Side-chain swaps in a minibinder against a Nudix hydrolase domain-containing protein

The target is a Nudix hydrolase domain-containing protein from Methylobacteriaceae.

Target sequence: MTKNRLLPWRVKASRHIHKDRWISVRADDCVTADGVDVAPFYVLEYPDVVLVLAITANDQVVLVRQYRHGLGEVTTEFPGGIIDPSDPDPIAAAARELADETGYFSDDLRIVGQLSAGAAK

Starting binder sequence: MSEKMYLALVRDSDKDKDFSAVVGDDSGKSPSKLRLSEEQQEQLKKILRENGLKIKIVDPDTGETLLEV

The two are predicted to dock like this:
């Protein structure tokens, strides 16, 4: 019988053990659907992000190279970043990140979908 | 859940053809890989196809294909 593995747990208590503008770690004291205590269960909370695919009038795709300290290496990436609280929407964030990182400006950006956030940190 | 990754598109070109990657900094001989997981790349390709894009992004330094839709 595997039905209880599909059921949500009950959270008895919750607390932030670390929280800043980039990283939030919450510790939940949970009870599973089978009545098993799981405490603490750590939840990583990430801000929303944007990625930008910019195809220029010269038929070029704009990419950036960035040192990723978590990997200790330089990677090739689409422009993008964390949506800032001061951004009114994801389009504004995308335009800001594109301009800041590449100097490429356009007022014709549109959101075309979402990707899973994965381990791209 | 907690994090959403929005994909924004800007297309100033009307043509379906191979696109070159343009990198804002030449830091030497770094490997030519996009910083996206295989799952994220498949999601990206699906979104691009749904938007009528047929593109091939090539690293201009190495000639390697970074993404093909």
């Amino acid at each position: 019988m595997t039905k209880n593995r599909l059921l949500p747990w009950r959270v008895k208590a919750s607390r932030h053990i670390h929280k800043d503008r980039w990283i939030s770690v919450r510790a939940d004291d949970c009870v599973t659907a089978d009545g098993v205590d799981v405490a603490p269960f750590y939840v990583l909370e990430y801000p929303d992000v944007v990625l930008v695919l910019a195809i220029t009038a010269n038929d070029q795709v704009v990419l950036v190279r960035q040192y990723r300290h978590g990997l200790g290496e330089v990677t090739t990436e689409f422009p993008g970043g964390i949506i800032d609280p001061s951004d009114p929407d994801p389009i504004a964030a995308a335009a800001r990140e594109l301009a800041d990182e590449t100097g490429y400006f356009s007022d014709d950006l549109r959101i075309v979908g979402q990707l899973s956030a994965g381990a791209a940190k | 859940m907690s994090e959403k990754m929005y994909l924004a598109l800007v297309r100033d070109s009307d043509k379906d053809k191979d696109f070159s990657a343009v990198v804002g900094d030449d830091s030497g001989k770094s490997p030519s890989k996009l910083r996206l997981s295989e799952e994220q790349q498949e999601q990206l390709k699906k979104i691009l196809r749904e938007n009528g894009l047929k593109i091939k992004i090539v690293d201009p330094d190495t000639g390697e294909t970074l993404l093909e839709v």

All structures and effects described here are computed, not measured, with each effect drawn from a comparison of predicted interfaces.

Trial 1 applies p.Pro31Met to the starting binder, and the modelled interface deteriorates. The loop proline only grazes target Thr76, whereas methionine lies against target Glu73 and Val74. The added contact may not repay the loss of proline's rigidity.

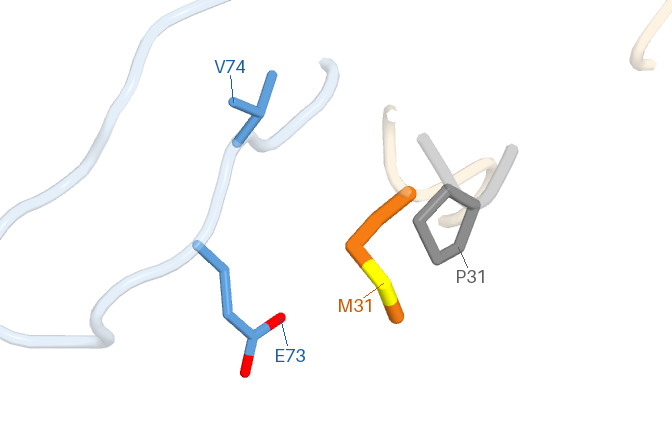
Close-up of p.Pro31Met, with the old side chain in gray, the new one in orange and target Glu73 and Val74 in blue. Throughout, dashed lines are the polar contacts of just the one model drawn; the text follows the consensus of the predictions, so the two can differ.

Trial 2 pairs p.Lys15Gln with p.Lys17Leu, and predicted binding is essentially unchanged. Binder Lys17 gives up a salt bridge to target Asp59, while both new loop residues settle against target Tyr104. Gain and loss may cancel, and the starting design remains the current lead.

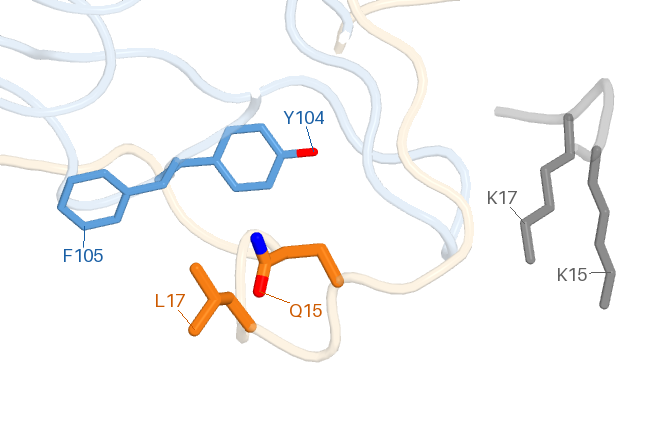
Swaps p.Lys15Gln and p.Lys17Leu with target Tyr104 and Phe105, the old binder overlaid on the new pose.

In trial 3, p.Tyr6Glu is predicted to bind worse. On the binder's first strand, tyrosine touches target Asp48, Val50, Ile83, Pro90, Ile111 and Gln114. Glutamate keeps the backbone pairing and hydrogen-bonds to Gln114, but packs against only that residue and Pro90. A charge probably suits this largely nonpolar patch poorly.

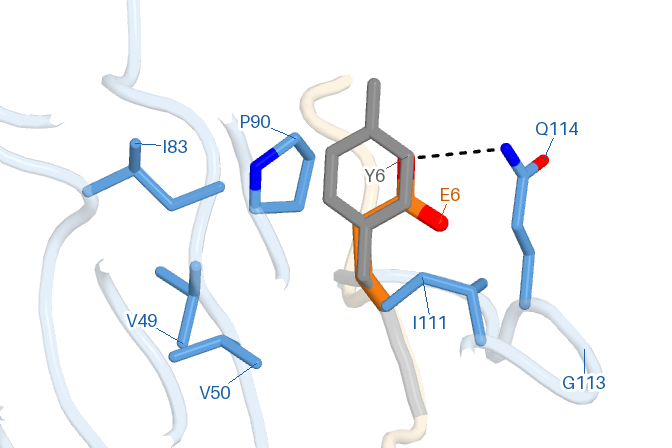
Swap p.Tyr6Glu among target Val50, Ile83, Pro90, Ile111 and Gln114.

Trial 4 introduces p.Lys4Tyr, which is expected to give a weaker binder. Just ahead of the first strand, lysine makes backbone hydrogen bonds to target Asp48 and Val49. Tyrosine instead lies on target Gln114, Leu115 and Ser116. Although neighbouring binder residues gain hydrogen bonds, the shift may loosen the start of the strand pairing.

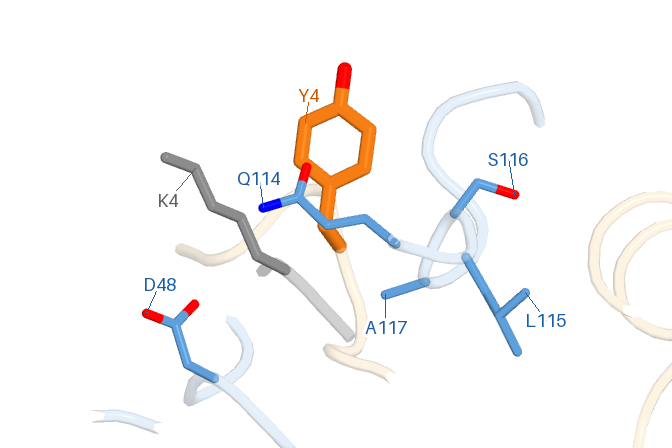
Swap p.Lys4Tyr with target Asp48, Gln114, Leu115 and Ser116.

With p.Tyr6Leu in trial 5, the modelled interface holds about level, and the swap is not retained. Leucine preserves the backbone pairing and the contacts with target Pro90, Ile111 and Gln114. Like glutamate, it loses target Asp48, Val50 and Ile83, suggesting that nonpolar character matters more here than the reach of the ring.

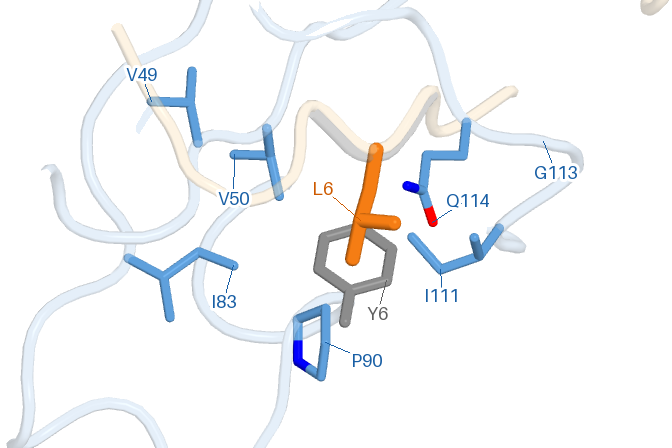
Swap p.Tyr6Leu among target Val50, Ile83, Pro90, Ile111 and Gln114.

Trial 6 combines p.Val10Ala and p.Gln43Lys, and the design is predicted to bind worse. In the first strand, alanine still meets target Ala54 and Leu109, though with a smaller side chain. In the binder's helix, lysine stays on target Leu115 but lacks glutamine's hydrogen bonds to target Ser116. Either change could be responsible.

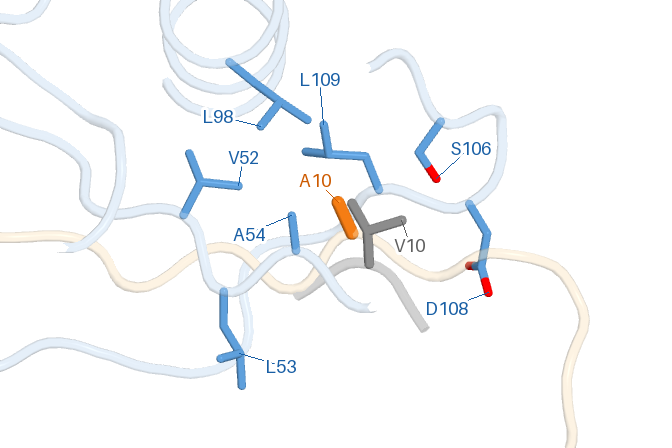
Swap p.Val10Ala near target Leu53, Ala54 and Leu109.

Under p.Ser13Gln and p.Leu44Tyr in trial 7, the modelled interface deteriorates. Binder loop position 13 has no lasting target contact in either form. At helix position 44, tyrosine keeps leucine's contact with target Phe78 and adds target Leu115. Its bulk or hydroxyl may fit these nonpolar neighbours badly, but the swaps are not tested apart.

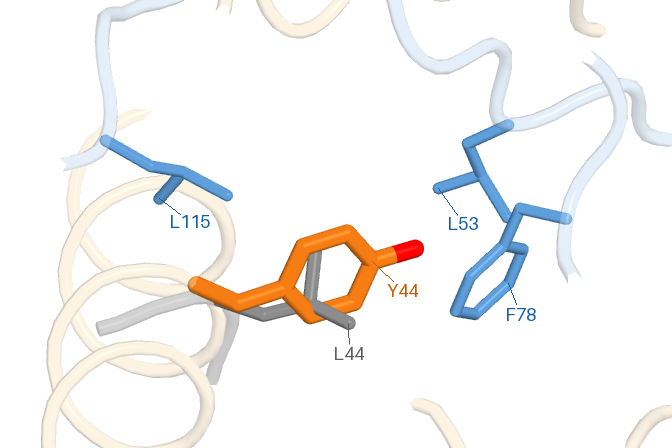
Swap p.Leu44Tyr with target Leu53, Phe78 and Leu115.

Trial 8 makes p.Ala8Phe and p.Arg35Gly, and a weaker binder is expected. Phenylalanine extends from the first strand to a broad patch including target Val50, Pro90, Ala94 and Ile111. In the loop, glycine loses arginine's packing against target Leu71, Thr75 and Glu77 and its backbone pairing with Thr76. The lost loop anchor may outweigh the new packing, or the ring may itself crowd the site.

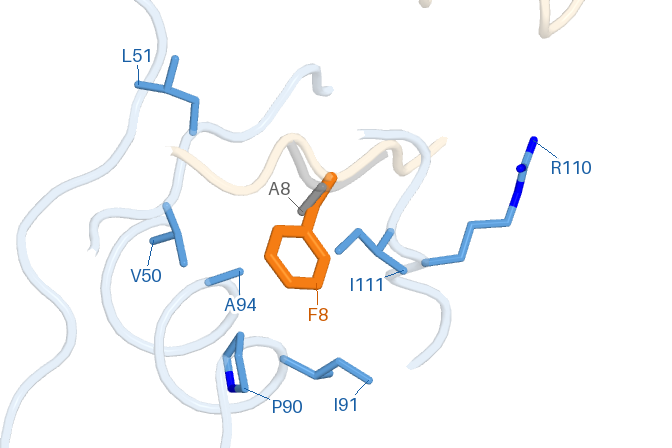
Swap p.Ala8Phe among target Val50, Pro90, Ile91, Ala94 and Ile111.

In trial 9, p.Phe19Leu is predicted to bind better. Both side chains reach from the binder's second strand to target Ile55, Asp59 and Val61, and elsewhere binder Glu3 gains a contact with target Val49. Leucine may fit more comfortably, but the contacts do not clearly explain the gain. This design becomes the current lead.

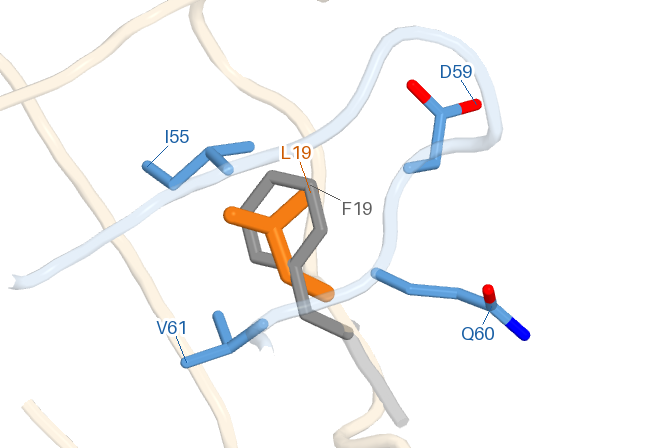
Swap p.Phe19Leu beside target Ile55, Asp59, Gln60 and Val61.

Trial 10 adds p.Glu3Gln and p.Leu48Tyr, and the modelled interface deteriorates sharply. In the current lead, loop residue Glu3 touches target Tyr46, Val49 and Ala117, and helix residue Leu48 rests on target Leu53. The variant cannot be placed reliably on the target, so its contacts offer no explanation.

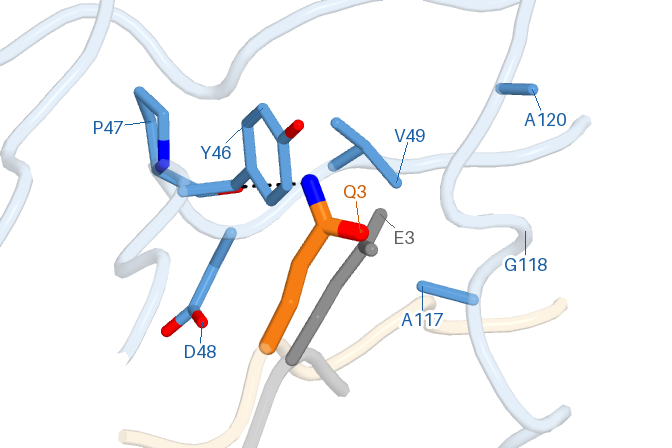
Swap p.Glu3Gln with target Tyr46, Pro47, Val49 and Ala117.

The swaps in trial 11 are p.Lys33Tyr and p.Leu36Glu, which together are expected to make a weaker binder. Both lie in the loop before the helix. Lysine only brushes target Thr76, while tyrosine finds target Leu51. Glutamate abandons leucine's contact with target Phe78, and replacing that hydrophobic contact with a charge is one plausible cost.

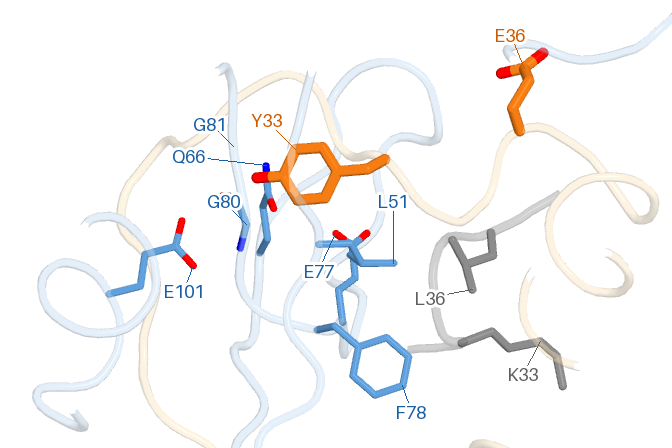
Swaps p.Lys33Tyr and p.Leu36Glu with target Leu51, Glu77 and Phe78, the old binder overlaid on the new pose.

Trial 12 tests p.Ala21Ser, and predicted binding is worse. This second-strand alanine lightly touches target Val61 and Leu63, and serine retains only a faint contact with Val61. A hydroxyl beside these nonpolar residues may give up water without finding a hydrogen-bond partner.

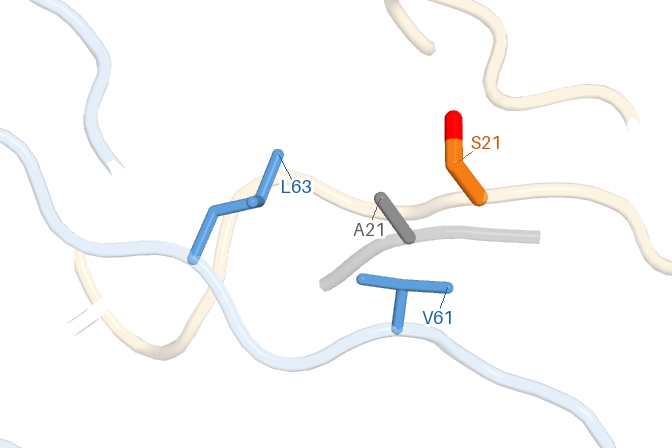
Swap p.Ala21Ser next to target Val61 and Leu63.

With p.Leu7Val and p.Ile47Phe in trial 13, the design is predicted to bind far worse. Beforehand, the binder's strand residue Leu7 lies against target Leu51 and Val112, and its helix residue Ile47 against target Val112 and Gly113. No dependable pose emerges afterwards. Shrinking one side chain while enlarging the other may upset their shared packing.

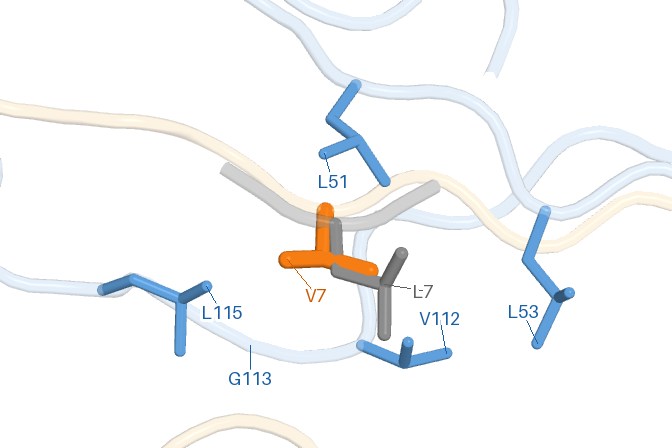
Swap p.Leu7Val among target Leu51, Leu53, Val112 and Gly113.

Trial 14 joins p.Glu3Gln to p.Arg35Phe, and the modelled interface improves. Glutamine loses contact with target Val49 but hydrogen-bonds to the backbone of target Pro47. Phenylalanine keeps arginine's contacts with target Leu71, Thr75, Thr76 and Glu77, and removes a positive charge that lies near target Arg68 in the starting model. Either swap could help, and both enter the current lead. That Gln3 is tolerated here points to Tyr48 as the likelier problem in trial 10.

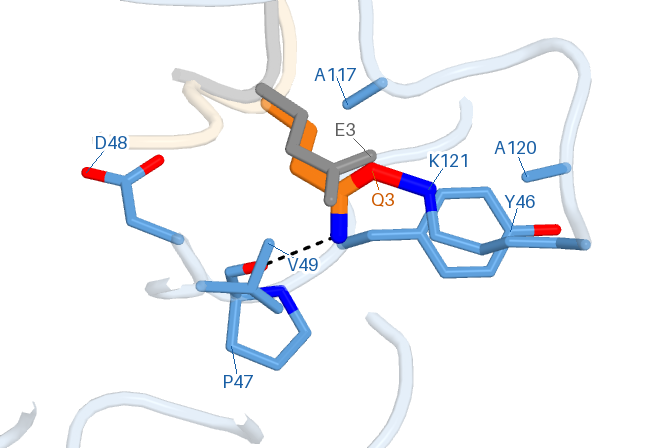
Swap p.Glu3Gln with target Tyr46, Pro47, Asp48 and Ala117.

Trial 15 makes p.Ser20Pro and p.Gly24Lys, and a stronger binder is expected. In the second strand, proline, which has no amide hydrogen, loses the backbone bond to target Asp59 but keeps the one to target Val61. Just past that strand, lysine preserves glycine's pairing with target Leu63 and adds packing against target Val62 and Thr102. This extra surface or a stiffer backbone may account for the gain, and both swaps are carried forward.

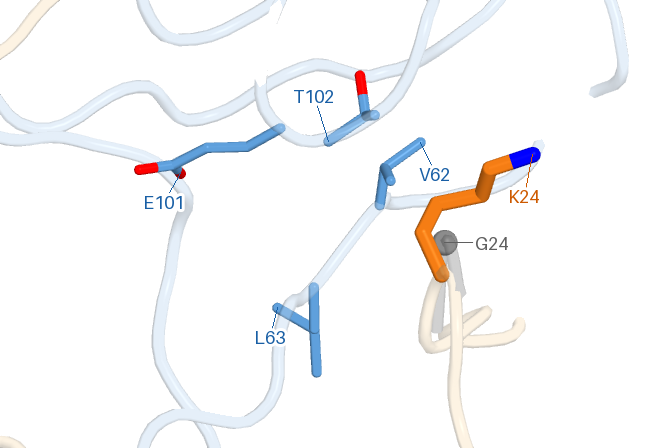
Swap p.Gly24Lys beside target Val62, Leu63, Glu101 and Thr102.

In trial 16, p.Val10Met and p.Ser32Tyr yield a design predicted to bind worse. Methionine retains valine's partners and also reaches target Thr56, while loop position 32 only skims the target in either form. Binder Asp12 loses its hydrogen bonds to target Tyr104 and Ser106, perhaps displaced by the longer side chain nearby.

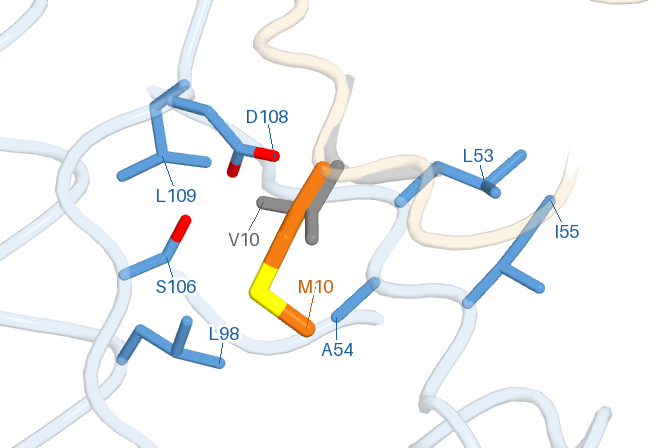
Swap p.Val10Met among target Ala54, Ile55, Ser106 and Leu109.

Trial 17 introduces p.Asp12Leu, and the modelled interface deteriorates greatly. In the loop after the first strand, aspartate pairs with the backbone of target Ile55, touches target Thr56 and Ala57, and hydrogen-bonds to target Tyr104 and Ser106. Leucine holds no stable contact at all. The polar bonds appear to secure this loop, despite the like charge of target Asp108 close by.

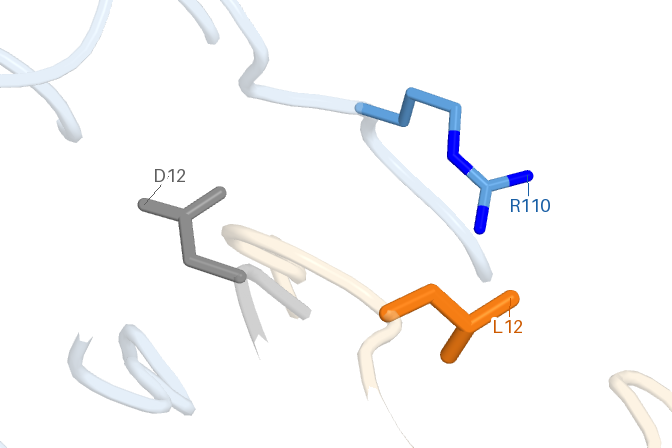
Swap p.Asp12Leu with target Arg110, the old binder overlaid on the new pose.

Trial 18 combines p.Met1Ala with p.Gln3Phe, and the result is expected to be a much weaker binder. The binder's first residue is marginal to the interface either way. Phenylalanine lies against target Tyr46, Pro47, Val49 and Ala117 but cannot make glutamine's hydrogen bond. Bonds to target Ser106 and Ser116 also vanish elsewhere. These polar losses may contribute, although neither swap is isolated.

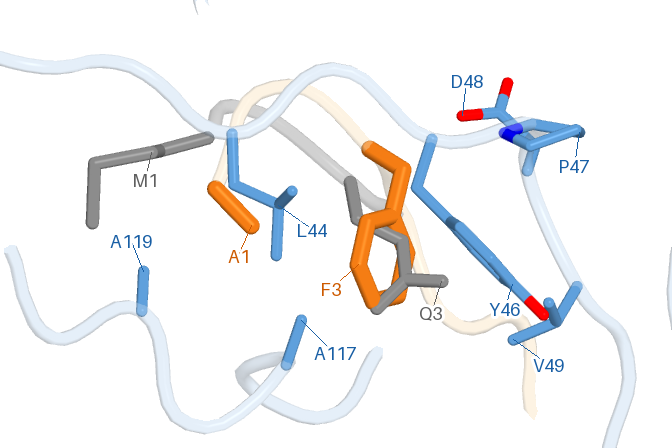
Swaps p.Met1Ala and p.Gln3Phe with target Leu44, Tyr46, Pro47, Val49 and Ala117.

With p.Lys33Pro and p.Phe35Leu in trial 19, predicted binding is worse. Binder position 33 makes only glancing contact with target Thr76 before and after. Leucine keeps most of phenylalanine's partners but misses target Arg68, which the ring touches in the current lead. That loss, or proline's restriction of the loop, could explain the decline.

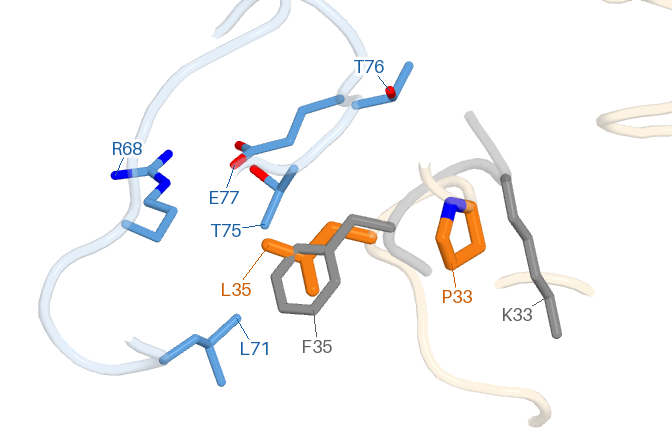
Swaps p.Lys33Pro and p.Phe35Leu with target Arg68, Leu71, Thr75, Thr76 and Glu77.

The best design overall is that of trial 15, which carries p.Glu3Gln, p.Phe19Leu, p.Ser20Pro, p.Gly24Lys and p.Arg35Phe. Its interface is modelled with confidence, and it is predicted to bind far better than the starting design.

Final binder sequence: MSQKMYLALVRDSDKDKDLPAVVKDDSGKSPSKLFLSEEQQEQLKKILRENGLKIKIVDPDTGETLLEV

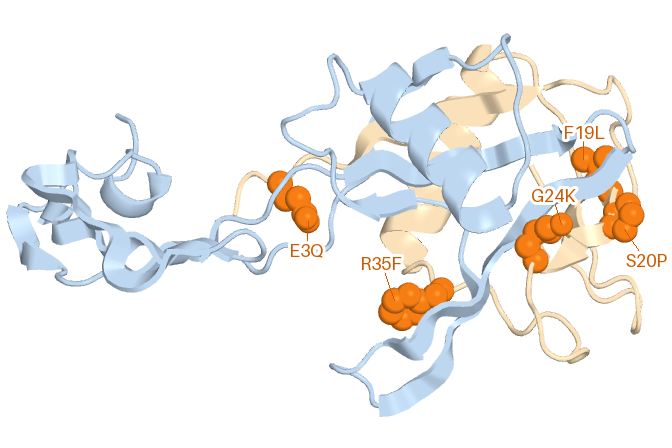
The whole final complex, with the target in pale blue, the binder in pale orange and side chains that differ from the start as orange spheres.

Against this target, the predictions favour a binder built on backbone pairing, with binder residues 4 to 12 running along target Val49 to Ile55, and binder residues 20 to 24 along target Val61 to Leu63. Single swaps support tyrosine or leucine at binder position 6, lysine over tyrosine at 4, a hydrogen-bonding aspartate at 12, leucine over phenylalanine at 19 and alanine over serine at 21. Paired swaps, which are less decisive, favour glutamine at 3, valine at 10, proline at 20, lysine at 24 and phenylalanine at 35. They also support keeping binder Gln43 for its bonds to target Ser116, and the original aliphatic side chains at 7, 36, 44, 47 and 48, which cover target Leu51, Leu53, Phe78 and Val112.

The predictions disfavour charges or hydroxyls against nonpolar patches, aromatic replacements on the helix's contact face, and hydrophobic residues in place of hydrogen-bonding ones. Added contact alone is a poor guide, since several larger side chains touch more of the target in designs that are predicted to bind worse.